Student: The surface this nanobody is meant to cover is a patch of helices and strands on a bacterial molybdopterin synthase catalytic subunit.

The target sequence: MDITLTLAELKKKPGFADNVGMVLVHNGVVRGWSRKDHAPVTSVRVTPDRARMDAICRELEARPGIFCILAEAVEGECRPGDDLLFLVVAGDIRENVKAVFAELLDRIKAEAVIKQECTA

The starting nanobody: EVQLVESGGGLVQPGRSLTLSCAASGFLFHNYIMGWYRQAPGKQRELVAAIDNKVTEYADSVKGRFTISRDNAKNSIYLQMNSLRPEDTALYYCAAYSLLKGGRRYWGQGTQVTVSS

Tutor: Every structure and outcome here is computed, and none is measured. Numbering is sequential along each chain, with no antibody scheme.

Student: The starting design has no reliable pose, so binder N53 in CDR2 has no assignable contacts. Is N53R a gain-of-affinity swap?

Tutor: Yes, predicted affinity improves, and this variant becomes the current lead. R53 forms a salt bridge with target E61 and a hydrogen bond to the target's I69 backbone. These probably outweigh repulsion from nearby target K13.

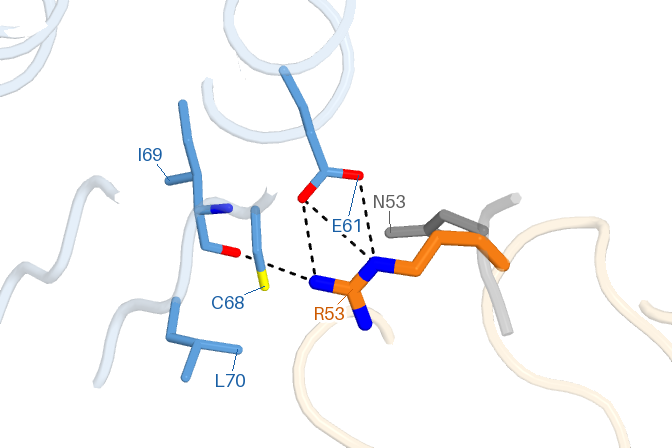
N53R beside target E61, C68, I69 and L70, with the old side chain gray, the new one orange and target residues blue. These views use one predicted model apiece and draw its polar contacts as dashes; the text counts only contacts that most of the models share.

Student: In CDR1, H30 rests on target R58 and hydrogen-bonds to target D54, E61 and I69, while N31 bonds to the target's A71 backbone. Does H30A with N31W weaken binding?

Tutor: Yes, predicted binding falls sharply. No dependable pose remains. Alanine may lose the histidine's anchoring, or tryptophan may crowd the strand.

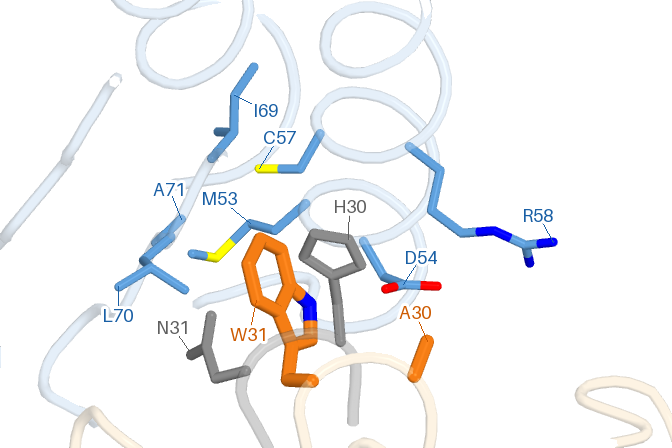
H30A and N31W with target M53, D54, C57, R58, I69, L70 and A71.

Student: Suppose H30E replaces that same histidine, while K101Y in CDR3 replaces a lysine salt-bridged to target E72. What happens to binding?

Tutor: It is expected to weaken greatly, again without a clear pose. Glutamate near the acidic target residues D54 and E61 may be repelled, though K101Y could contribute.

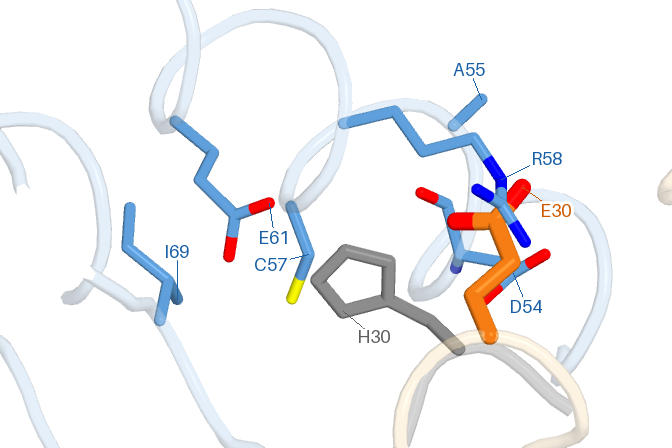
H30E, laid onto the earlier design's pose, with target D54, A55, C57, R58, E61 and I69.

Student: Binder F27 grazes target R50, and binder L99 packs against target E9 and L70, with a backbone bond to T6. Briefly, how do F27E and L99S change binding?

Tutor: They leave predicted binding about as it is, so neither is kept. E27 pairs with target R50 but nears the like-charged E72. S99 touches target L5 and T6, hydrogen-bonding to the latter. New polar contacts may merely offset repulsion and lost packing.

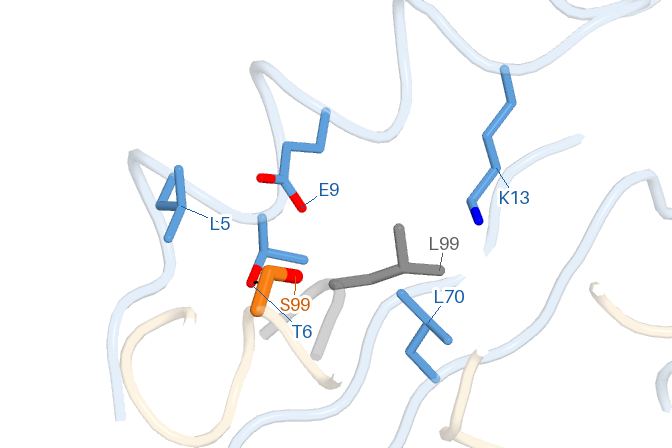
L99S with target L5, T6, E9, K13 and L70.

Student: In CDR1, G26 has no steady contact and F27 only brushes target R50. Is G26A with F27T a gain in affinity?

Tutor: No, modelled affinity drops steeply, and the binder cannot be placed reliably. Such sparse contacts don't explain that; perhaps the loop's shape depends on glycine's flexibility.

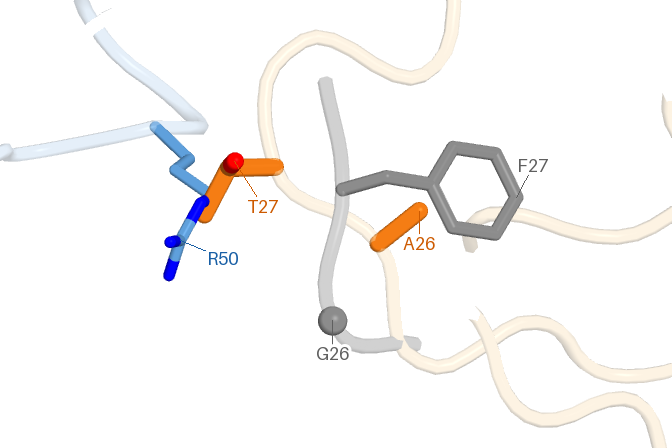
G26A and F27T, laid onto the earlier design's pose, with target R50.

Student: Binder L28 lies against target R50, M53 and A71, and binder K101 still pairs with target E72. Does L28V with K101F weaken binding?

Tutor: No, predicted binding is far stronger, making this the current lead. V28 keeps those partners and adds target D54 and E72, with a backbone hydrogen bond to E72. F101 packs against target M1, E72 and F86. The shorter valine may seat CDR1 closer while the ring covers nonpolar surface, but their contributions can't be separated.

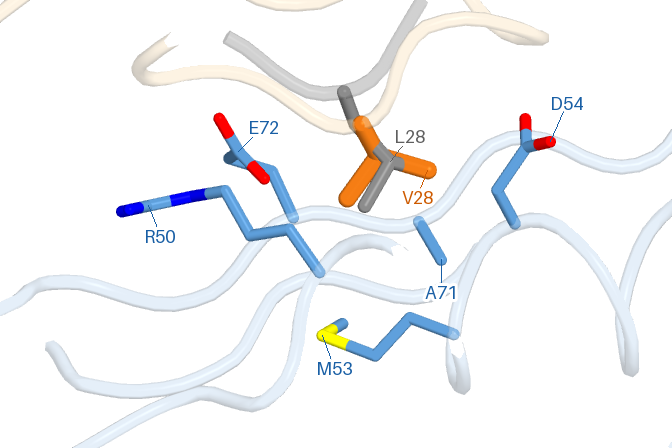
L28V with target R50, M53, D54, A71 and E72.

Student: Binder F27 now skims target R50 and E72. L100 in CDR3 sits on target M1, L70, A71 and E72, with a backbone bond to T6. Suppose F27L and L100I are introduced?

Tutor: Binding is predicted to improve greatly, and both swaps join the current lead. L27 grazes target R50, I100 keeps the same partners, and binder N31 gains a hydrogen bond to target E72. Isoleucine's branching may fit more snugly, but such similar contacts explain little, and neither swap can claim the gain alone.

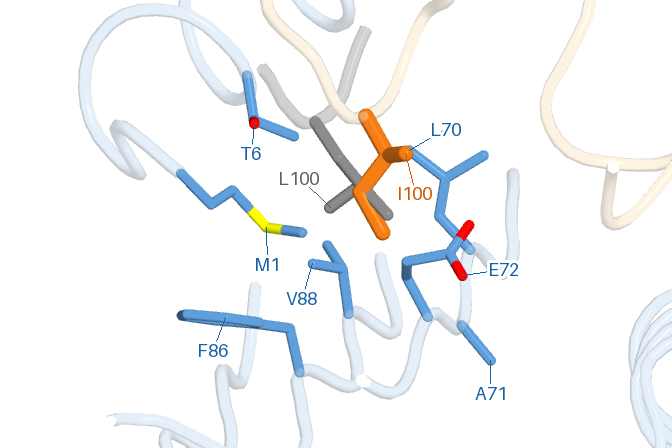
L100I with target M1, T6, L70, A71, E72, F86 and V88.

Student: G103 in CDR3 scarcely reaches target E9. How does G103D change binding?

Tutor: It badly erodes predicted binding. D103 only brushes target L5, and binder Y97 loses its hydrogen bond and packing with target E9. An added carboxylate near that glutamate, or the loss of glycine's flexibility, may displace the loop.

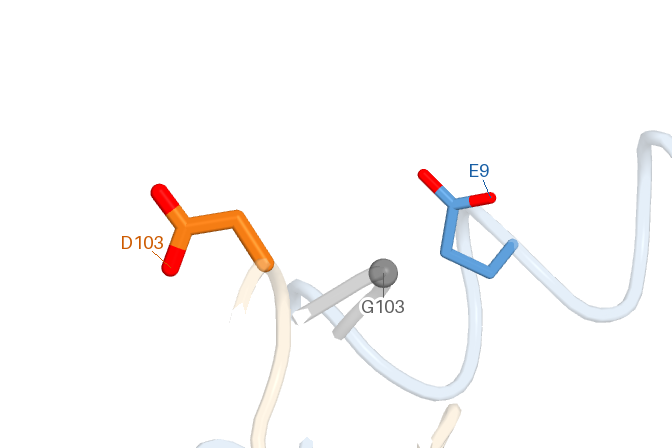
G103D with target E9.

Student: Its neighbour G102 lightly touches target L5, T6 and E9. Does G102N bring a gain in affinity?

Tutor: No, computed affinity is much lower. N102 packs against target L5, but binder F101 loses target M1. A side chain here probably nudges CDR3 out of position.

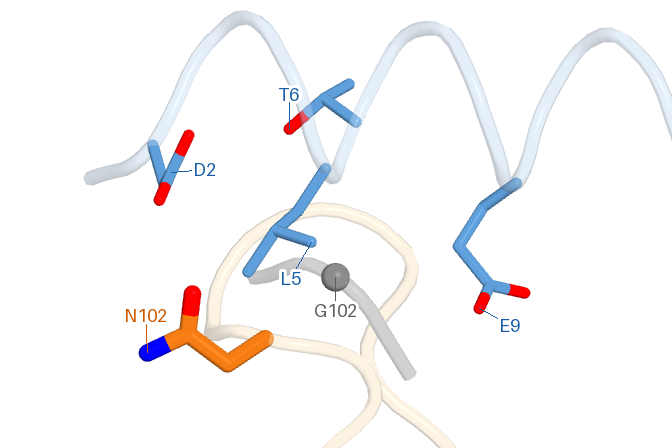
G102N with target D2, L5, T6 and E9.

Student: Binder R53 pairs with target E61, yet sits near the positive target K13. Does R53T weaken binding?

Tutor: Yes, by a large predicted margin. T53 hydrogen-bonds to target E61, and binder H30 and K54 gain bonds to the target backbone. These apparently cannot replace arginine's reach and charge.

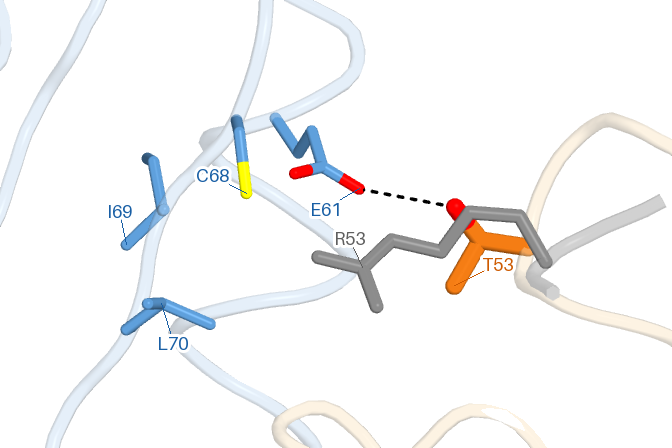
R53T with target E61, C68, I69 and L70.

Student: Binder V28 rests on target R50, M53 and D54. Binder N31 touches target L70 and hydrogen-bonds to A71 and E72. What happens if V28W and N31Y are introduced?

Tutor: Binding is expected to weaken severely, with no trustworthy pose. Large aromatic rings probably don't fit where CDR1 lies so close to the target, though either could be responsible.

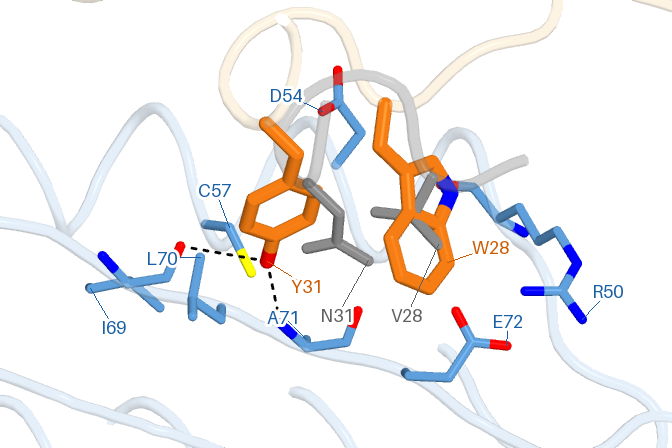
V28W and N31Y with target R50, D54, C57, I69, L70, A71 and E72.

Student: L99 in CDR3 leans on target L70. Explain briefly how L99Y changes binding.

Tutor: It erodes modelled binding heavily. Y99 reaches target E9 and K13 as well as L70, but binder N31 loses its bond to target E72, and binder Y97 its packing on target E9. The ring seems to gain contacts at the expense of other residues.

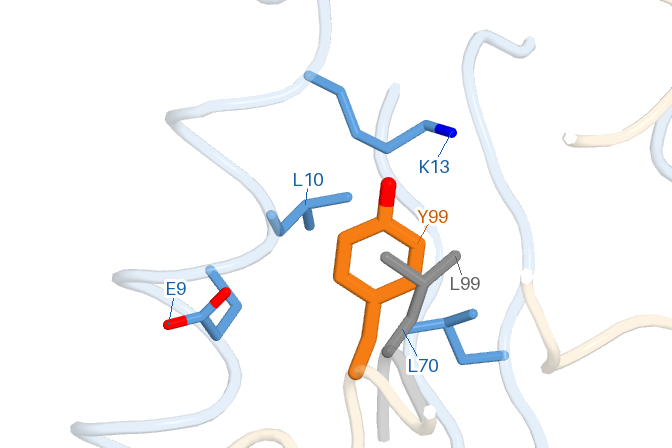
L99Y with target E9, L10, K13 and L70.

Student: Take binder R53 again, paired with target E61, and binder G102, skimming target L5, T6 and E9. Is R53E with G102D a gain in affinity?

Tutor: No, predicted affinity plunges and no clear pose emerges. Each swap puts an acid near a target glutamate, so repulsion is plausible. Both positions also fare poorly with neutral replacements, so simply losing the original residues may matter too.

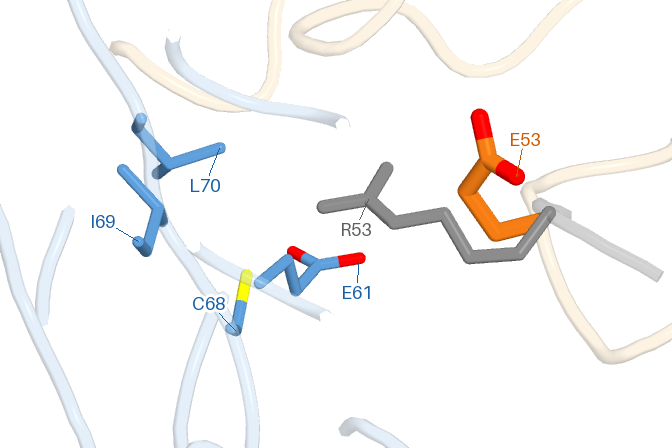
R53E with target E61, C68, I69 and L70.

Student: Binder L27 grazes target R50. Binder H30 packs against target C57, R58 and E61 and hydrogen-bonds to D54 and E61. Does L27F with H30A weaken binding?

Tutor: Yes, predicted binding is far weaker, and the pose becomes uncertain. Earlier leads hold a pose with F27, so losing the histidine is the likelier cause.

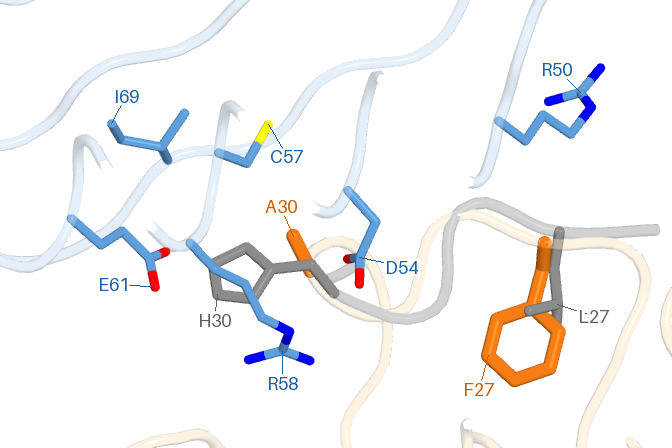
L27F and H30A with target R50, D54, C57, R58, E61 and I69.

Student: F29 in CDR1 just reaches target D54, and binder G102 has its light touch on target L5, T6 and E9. Suppose F29L and G102S go in together?

Tutor: Binding is expected to weaken greatly. L29 makes no steady contact, S102 presses on target L5, and binder V28 and N31 lose packing on target M53 and L70 respectively. As with G102N, there may be too little room for a side chain, although F29 could also support CDR1 from within.

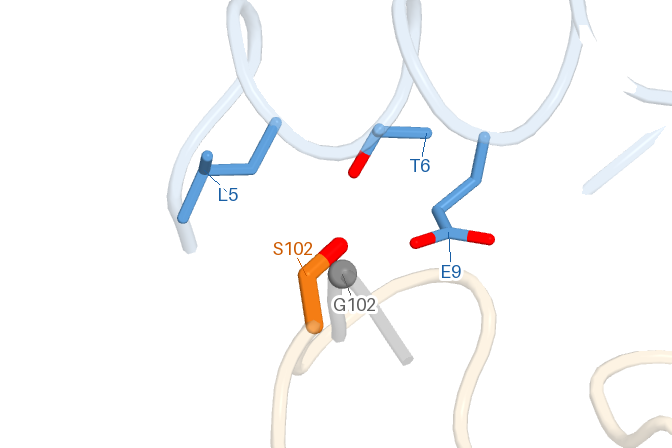
G102S with target L5, T6 and E9.

Student: Binder F101 lies against target M1 and E72. In short, how does F101I change binding?

Tutor: It erodes predicted binding, so the current lead stands. I101 keeps target M1 but loses E72, suggesting that a flat ring spans this spot better than a branched chain.

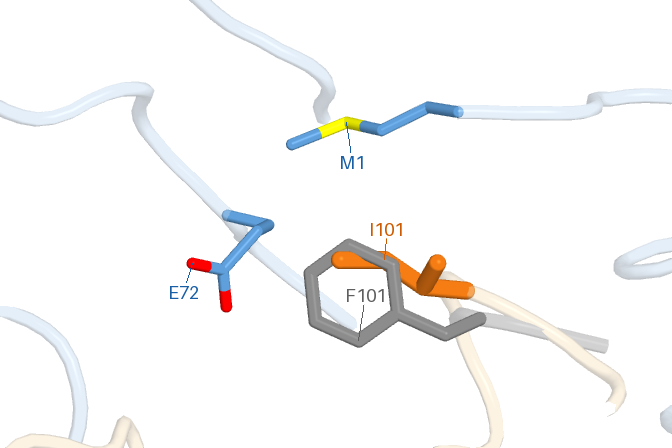
F101I with target M1 and E72.

Student: Which design is best overall?

Tutor: The one carrying F27L, L28V, N53R, L100I and K101F. It has a confidently modelled interface and far better predicted binding than the start.

Its sequence: EVQLVESGGGLVQPGRSLTLSCAASGLVFHNYIMGWYRQAPGKQRELVAAIDRKVTEYADSVKGRFTISRDNAKNSIYLQMNSLRPEDTALYYCAAYSLIFGGRRYWGQGTQVTVSS

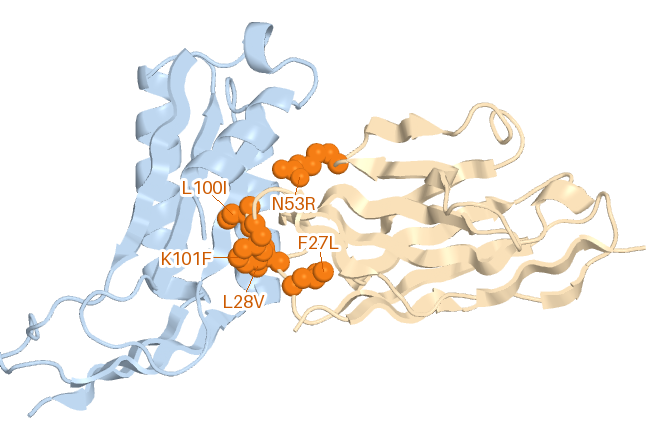
The whole final complex, with the target pale blue, the binder pale orange and side chains that differ from the start as orange spheres.

Student: What does this target want from a binder?

Tutor: In CDR1, the predictions favor compact V28 against target R50, M53 and D54, H30 bonded to target D54 and E61, and small, polar N31 along the target strand. In CDR2 they favor long, positive R53 facing target E61, while binder D52 pairs with target K13.

In CDR3 they favor Y97 bonded to target E9, then aliphatic L99 and I100 and aromatic F101 over the patch around target M1, L70 and E72. Several of these preferences rest on paired swaps and are less certain.

They argue against bulky rings at binder positions 28, 31 and 99, against replacing H30 or R53, and against acids near target E9 or E61. Binder positions 102 and 103 look best left as glycine, even though they hardly touch the target.